Scientist: The target is a DUF669 domain-containing protein: MATLNFDANQVEPTNSLEPIPAGKYVAVITDSEMKPTKAGTGQYLQLTFEIIEGEFKGRLLWVRLNLDNPNETAVQIAQAELSAICRAAGVMIAKDSQELHSLPMMINVRLKRRIDTGEMHNEIRGYSATAPAPASNPAQASTAPWKR

The starting nanobody, numbered sequentially like the target, is: QVQLVESGGGLVQAGDSLRLSCAASGRTDSIKTLGWFRQALGKEREFVAVILWNSDIAYYTDSVKGRFTISRDNAKNTVYLQMNSLKPEDTAVYYCARGPSFSYRRYKYEGLYDYWGQGTQVTVSS

Computed backbone of the complex, before any changes:
Amino acid sequence: MATLNFDANQVEPTNSLEPIPAGKYVAVITDSEMKPTKAGTGQYLQLTFEIIEGEFKGRLLWVRLNLDNPNETAVQIAQAELSAICRAAGVMIAKDSQELHSLPMMINVRLKRRIDTGEMHNEIRGYSATAPAPASNPAQASTAPWKR
Amino acid sequence: QVQLVESGGGLVQAGDSLRLSCAASGRTDSIKTLGWFRQALGKEREFVAVILWNSDIAYYTDSVKGRFTISRDNAKNTVYLQMNSLKPEDTAVYYCARGPSFSYRRYKYEGLYDYWGQGTQVTVSS
């Protein structure tokens, strides 16, 4: 017997793994982890993105950045992608990947066919900043809800 | 090491408005979310609203959508909850809570929030 202090109204259930339509989505990074490559010769940074608005909110997408790889071209590609992510998040100097967490950005998602299985999957092909919208709260907040 | 101080609670009539404030101090550079929970007498504490610290993106429990608005003033490290069209069922102690992270799937989960204020009483008479 195990005691549960759990309120299911506070947690959304697991989503489907089916691909989502191509398009632009507002998302945050919810997790980041350095993982070894299968070959054991390097490491990649895995970023977990969660869509936070629209029909597919709660859906997870993953990005793997080969930041520590014997293939220098793979490192350069990973660094360029990380730079785009940092710019989209507004964190130009990140000392720890956790600094990128929970910062809204726009991600451009496409559908791509896996060559090995023929199955469709989602790929993030671009990152951009979200423009802050003015709060519709003029009586309370003459100050914008955030400043850049 | 974040301190949260709520203010603005009180006794009001149904239909009235009230604005709660939550001032954050200490190591505020670690704040990713600030939100509000409430606890009515004899009930469990429930989620009300949350805002992502450096954006205007906010989420609300269904019963307050369209009536409550959460907003932030990062220069003052303060979050506000504007409560309009108040109802007797809104009567509760309102707690400010801070989270080091945000997840759409878990933002209503109080275990995501690691610092809590002392609470401010809101009473709405019929």

All structures and binding effects here are predictions, not measurements.

How does the binder's I57H mutant compare with the starting design?

Colleague: It is predicted to bind more tightly and becomes the baseline. In CDR2, Ile57 rests against the target's Ile52 and Pro104. Histidine keeps both contacts and also hydrogen-bonds to the target's Glu53, so its polar ring seems to suit a hydrophobic patch with an acidic edge.

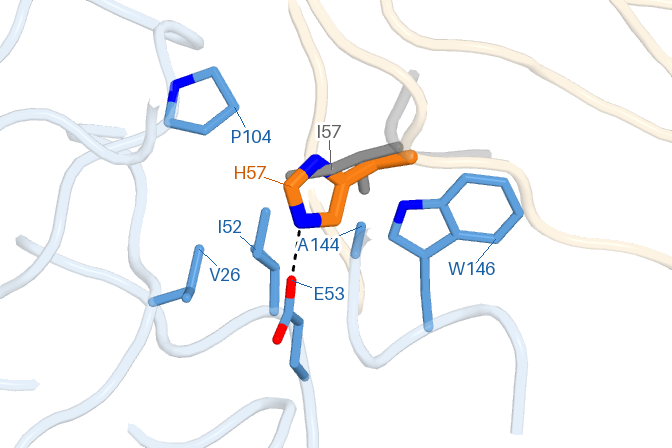
I57H, with the old side chain gray, the new one orange, and target residues including Ile52, Glu53 and Pro104 blue. Throughout, dashed lines are the polar contacts of just the one model drawn; only those that persist from model to model count as bonds in the text.

Scientist: True or false: D29S/R105N strengthens binding.

Colleague: False; predicted binding gets far weaker, with no reliable pose. Asp29 in CDR1 has no steady partner, but Arg105 in CDR3 lies against the target's Glu12, Glu50 and Gly58 and hydrogen-bonds to its Pro13 backbone. Asparagine probably lacks that reach, though this pair cannot separate the two mutations.

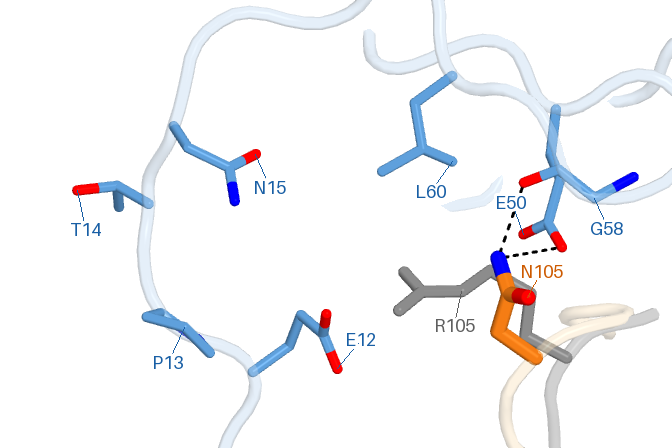
R105N beside target Glu12, Pro13, Glu50 and Gly58.

Scientist: Suppose K32G/R105N were present. Would this be a poorer binder?

Colleague: Yes, a far poorer one in the prediction, which cannot place it confidently. Lys32 in CDR1 normally hydrogen-bonds to the backbone of target His101 and touches the neighboring Ser102. Removing that side chain while shortening Arg105 may loosen two parts of the interface at once.

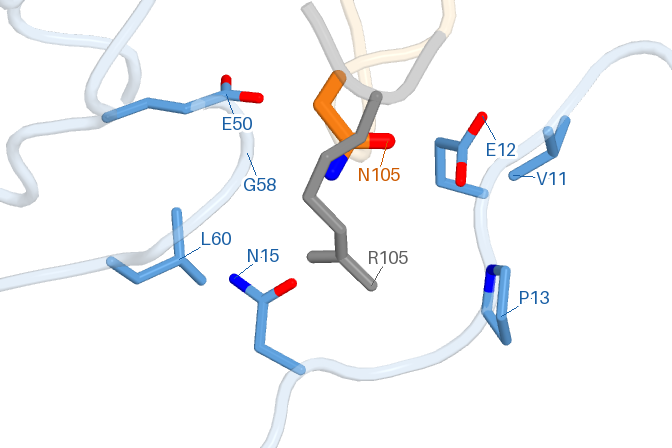
R105N overlaid on the baseline pose, near target Glu12, Pro13 and Glu50.

Scientist: Is binding better after R105K, or not?

Colleague: It's predicted to be much worse, and no convincing complex emerges. Lysine keeps the positive charge, so charge alone seems insufficient. In this baseline, the fit near target Glu12 and Pro13 may depend on arginine's flat guanidinium group and its several hydrogen-bond donors.

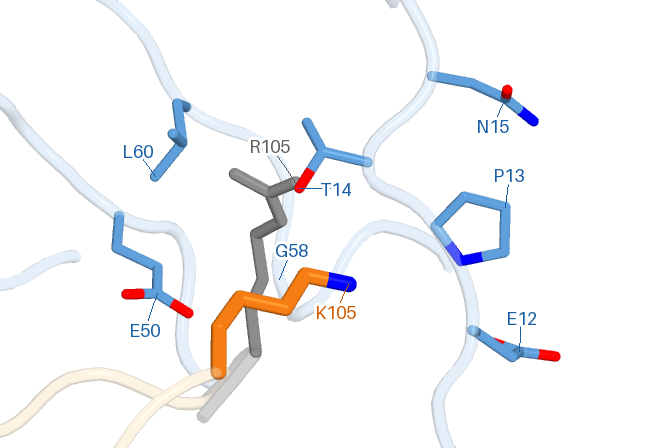
R105K among target Glu12, Pro13, Glu50 and Gly58.

Scientist: Following D29S/K32G, how does the binder compare with the baseline?

Colleague: It is expected to bind far worse, and its placement is uncertain even with Arg105 intact. Since Asp29 has no lasting contact, the likelier cause is losing Lys32's hold on target His101 and Ser102, perhaps with added flexibility from glycine. Neither mutation is isolated, however.

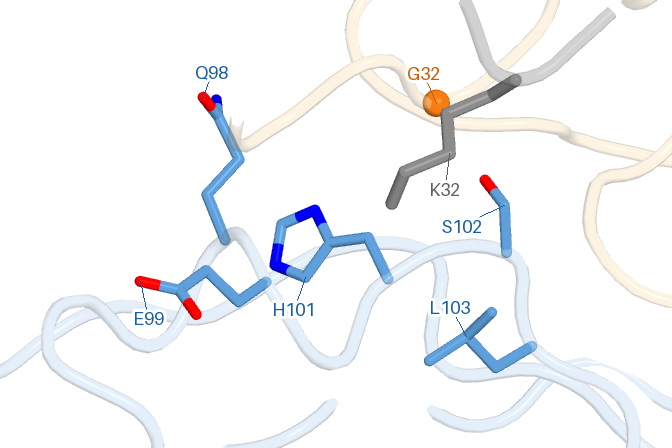
K32G near target Gln98, His101 and Ser102.

Scientist: Describe how the mutant with only R105N binds.

Colleague: Far more weakly than the baseline, by prediction, again without a dependable pose. This mutation is therefore enough to do the damage in this background, presumably because a short, neutral amide cannot span target Glu12, Pro13 and Glu50 as arginine does.

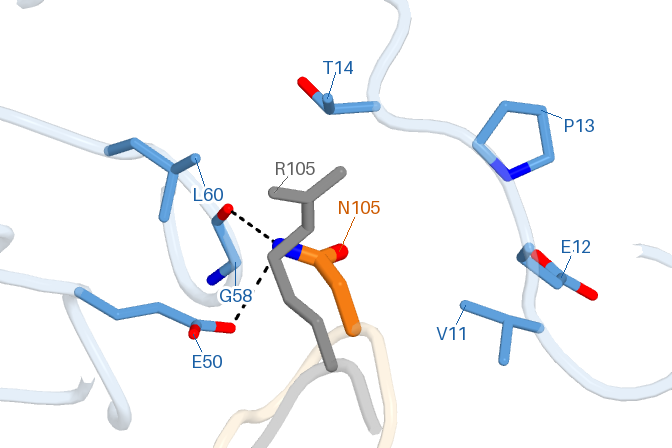
R105N with target Glu12, Pro13, Glu50 and Leu60.

Scientist: True or false: Y59W/R105N strengthens binding.

Colleague: True, predicted binding improves, and both mutations join the baseline. In CDR2, Tyr59's hydrogen bond to the backbone of target Ile52 gives way to tryptophan packing against that residue. Asn105 has no steady contact, and the binder shifts. Its Ser55 now meets target Pro104, its Ser101 hydrogen-bonds to target His101, and its Lys32 leaves target His101 and Ser102 for the Gln98 backbone. Binder Lys108 loses target Gln10.

Since R105N alone fares so badly, Y59W accounts for the rescue. The broad indole may favor an arrangement that no longer needs Arg105.

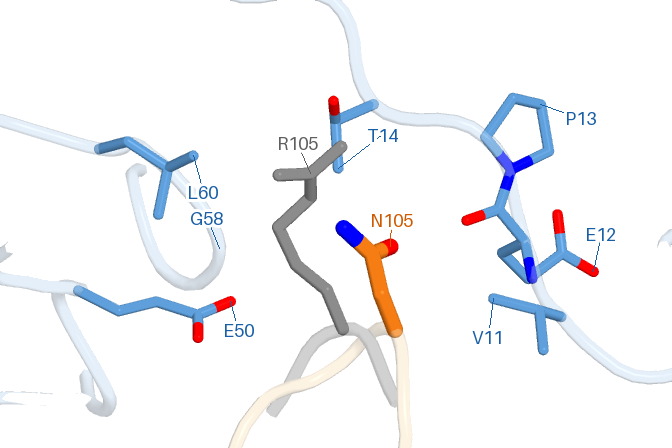
R105N alongside target Glu12, Pro13, Glu50 and Gly58.

Scientist: Suppose it carried Y104L/Y109L. Would it become a poorer binder?

Colleague: Yes, a much poorer one, as modelled. In CDR3, Tyr104 lies against target Glu50, Ile52, Lys57 and Gly58, whereas leucine retains only Glu50. The pose moves, and binder Phe102 and Arg106 lose hydrogen bonds to target Thr30. Binder position 109 has no stable contact before or after, so losing the ring at 104 is the likelier cause.

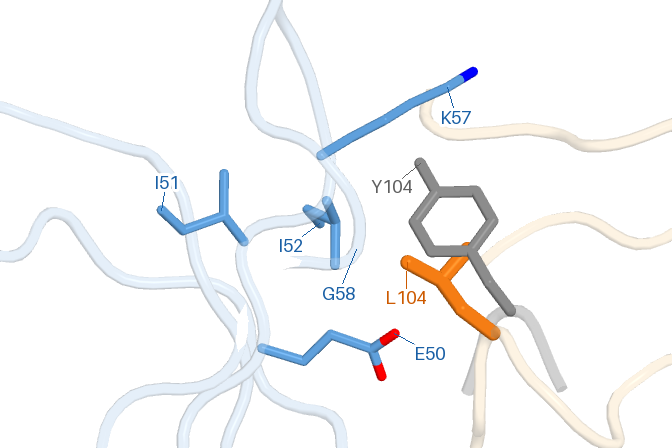
Y104L beside target Glu50, Ile52, Lys57 and Gly58.

Scientist: Is binding better after L52I/Y104K?

Colleague: No, computed binding is far worse, with no trustworthy pose. The binder's Leu52 in CDR2 touches target Pro104, and isoleucine's different branching may fit badly there. Lysine at 104 replaces an aromatic face with a positive charge near target Lys57. Either change could be responsible.

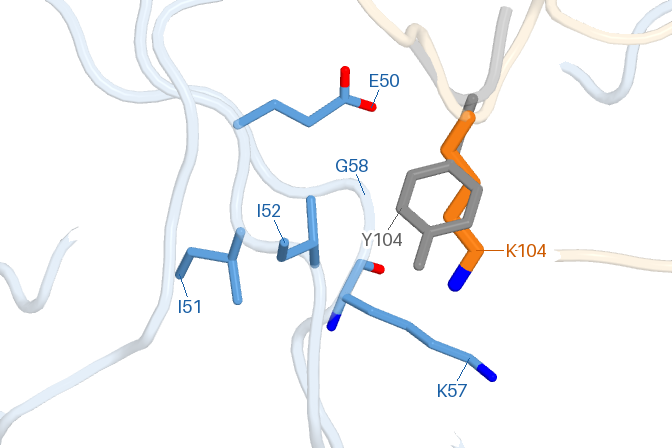
Y104K superimposed on the baseline pose, with target Glu50, Ile52 and Lys57.

Scientist: Following S55K, how does binding compare?

Colleague: It is predicted to be much worse than the baseline's, and the binder finds no clear placement. Little Ser55 in CDR2 sits against target Pro104. A long, charged lysine probably cannot be accommodated so close to that nonpolar ring.

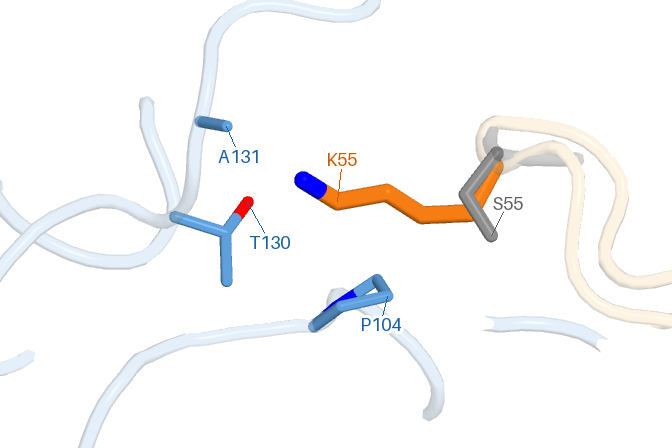
S55K laid onto the baseline pose, near target Pro104, Thr130 and Ala131.

Scientist: Describe how the A58D/S101Q mutant binds relative to the baseline.

Colleague: It is expected to bind far more weakly, with no reliable complex. Ser101 in CDR3 touches and hydrogen-bonds to target His101, and glutamine may be too long for that spacing. Ala58 in CDR2 has no steady contact, but aspartate could disturb the binder's adjacent His57 and Trp59. Neither can be singled out.

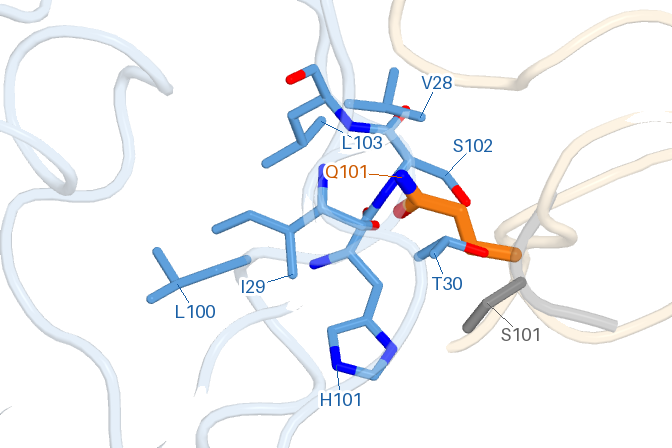
S101Q overlaid on the baseline pose, among target Val28, Thr30, His101 and Ser102.

Scientist: True or false: D29S/Y104F strengthens binding.

Colleague: True, modelled binding improves, making this the baseline. Phe104 keeps the packing against target Glu50, Ile52, Lys57 and Gly58, and its backbone still hydrogen-bonds to Glu50. The pose shifts, and tyrosine's hydrogen bond to the Ile52 backbone disappears, suggesting that the ring matters more than the hydroxyl. Binder position 29 still has no steady partner, so the contacts don't explain the gain or say which mutation supplies it.

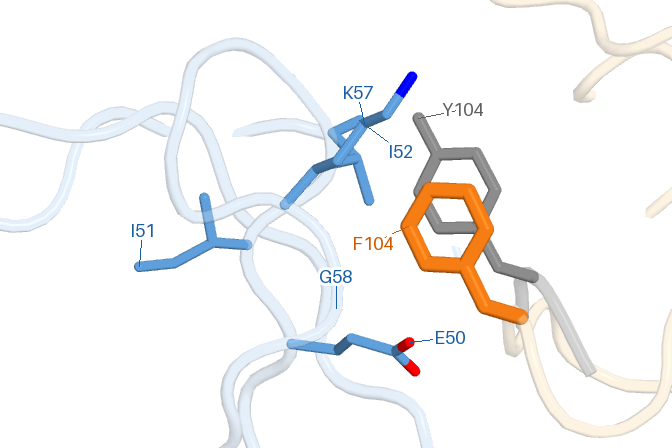
Y104F with target Glu50, Ile52, Lys57 and Gly58.

Scientist: Suppose T33W/F104H were present. Would binding be poorer?

Colleague: Yes, far poorer by prediction, with the pose unresolved. Thr33 in CDR1 only grazes target Ser102, and there may be no room for tryptophan. Histidine at 104 is smaller and more polar than phenylalanine, so it may cover target Ile52 less well. Their effects can't be separated.

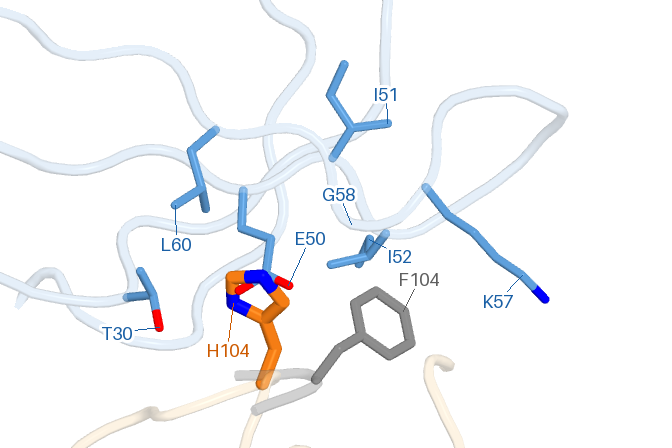
F104H placed on the baseline pose, beside target Glu50, Ile52, Lys57 and Gly58.

Scientist: Is binding better after G99A/F104Y, or not?

Colleague: It's predicted to be worse. Position 99 in CDR3 has no regular contact either way, and the restored Tyr104 misses target Ile52. As the binder shifts, its Arg106 loses hydrogen bonds to target Thr30, although its Ser101 gains one. Its Lys32 trades target Gln98 for Glu99 and Ser102. Alanine may reshape the loop, but this pair doesn't establish that.

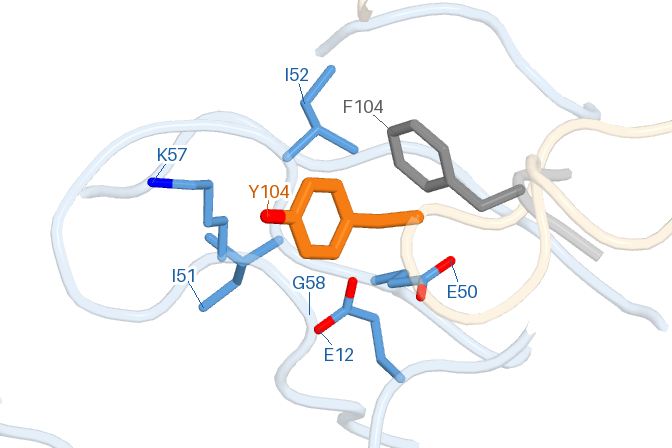
F104Y near target Glu50, Ile52, Lys57 and Gly58.

Scientist: Following T33A/F104Y, how does the binder compare with the baseline?

Colleague: It is computed to bind far worse and cannot be positioned with confidence. Tyrosine at 104 works in earlier baselines, which casts suspicion on T33A. Thr33's faint contact with target Ser102 hardly explains so large a drop, though the threonine might support the binder's own loops.

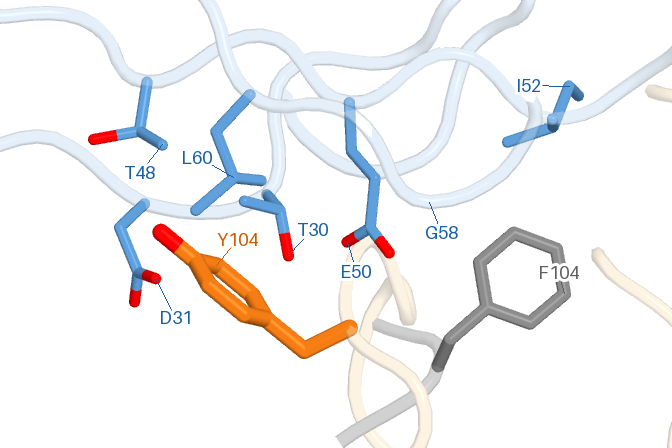
F104Y superimposed on the baseline pose, with target Thr30, Glu50, Ile52 and Gly58.

Scientist: Describe how the F104Y/Y109R mutant binds.

Colleague: About as well as the baseline, according to the prediction, so neither mutation is kept. Tyr104 preserves the ring's packing and regains its hydrogen bond to the backbone of target Ile52, while binder position 109 remains without a steady contact. In a shifted pose, binder Ser103 touches target Thr30, while Phe102 and Arg106 each lose a hydrogen bond to it. These changes may roughly cancel.

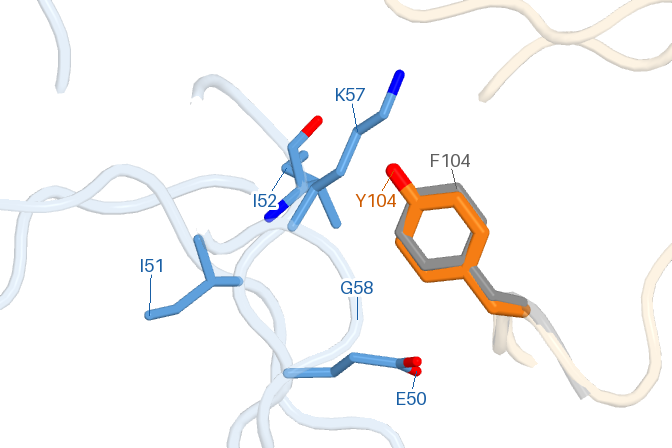
F104Y among target Glu50, Ile51, Ile52, Lys57 and Gly58.

Scientist: Which design is best overall?

Colleague: The one carrying D29S/I57H/Y59W/Y104F/R105N. It has a confidently modelled interface and is predicted to bind far better than the starting nanobody.

Its sequence is: QVQLVESGGGLVQAGDSLRLSCAASGRTSSIKTLGWFRQALGKEREFVAVILWNSDHAWYTDSVKGRFTISRDNAKNTVYLQMNSLKPEDTAVYYCARGPSFSFNRYKYEGLYDYWGQGTQVTVSS

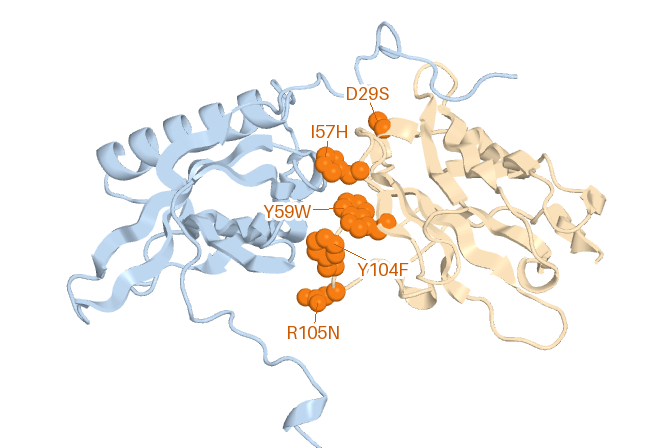
The whole final complex, with the target pale blue, the binder pale orange, and side chains that differ from the start as orange spheres.

Scientist: What does this target want from a binder?

Colleague: The predictions favor aromatic rings around the target's Ile52, supplied by binder His57, Trp59, Phe102 and Phe104, with His57 also offering a hydrogen bond to target Glu53. Position 104 suits phenylalanine or tyrosine. Mutants with leucine, lysine or histidine there fare far worse, although each carries a second mutation. Target Pro104 is met by binder Leu52, His57 and a small Ser55.

Polar contacts surround this packing. Binder Lys32 reaches the backbone of target Gln98, and binder Ser101 and Ser103 hydrogen-bond to target His101 and Glu50, respectively. Binder Arg106 hydrogen-bonds to target Thr30 and forms a salt bridge with the adjacent Asp31.

On the binder, the predictions argue against lysine at 55 and, less directly, against removing Lys32, enlarging Gly99 or Ser101, or replacing Thr33. They also make position 105 depend on context: with Tyr59, even lysine cannot stand in for arginine, whereas with Trp59, asparagine is accepted.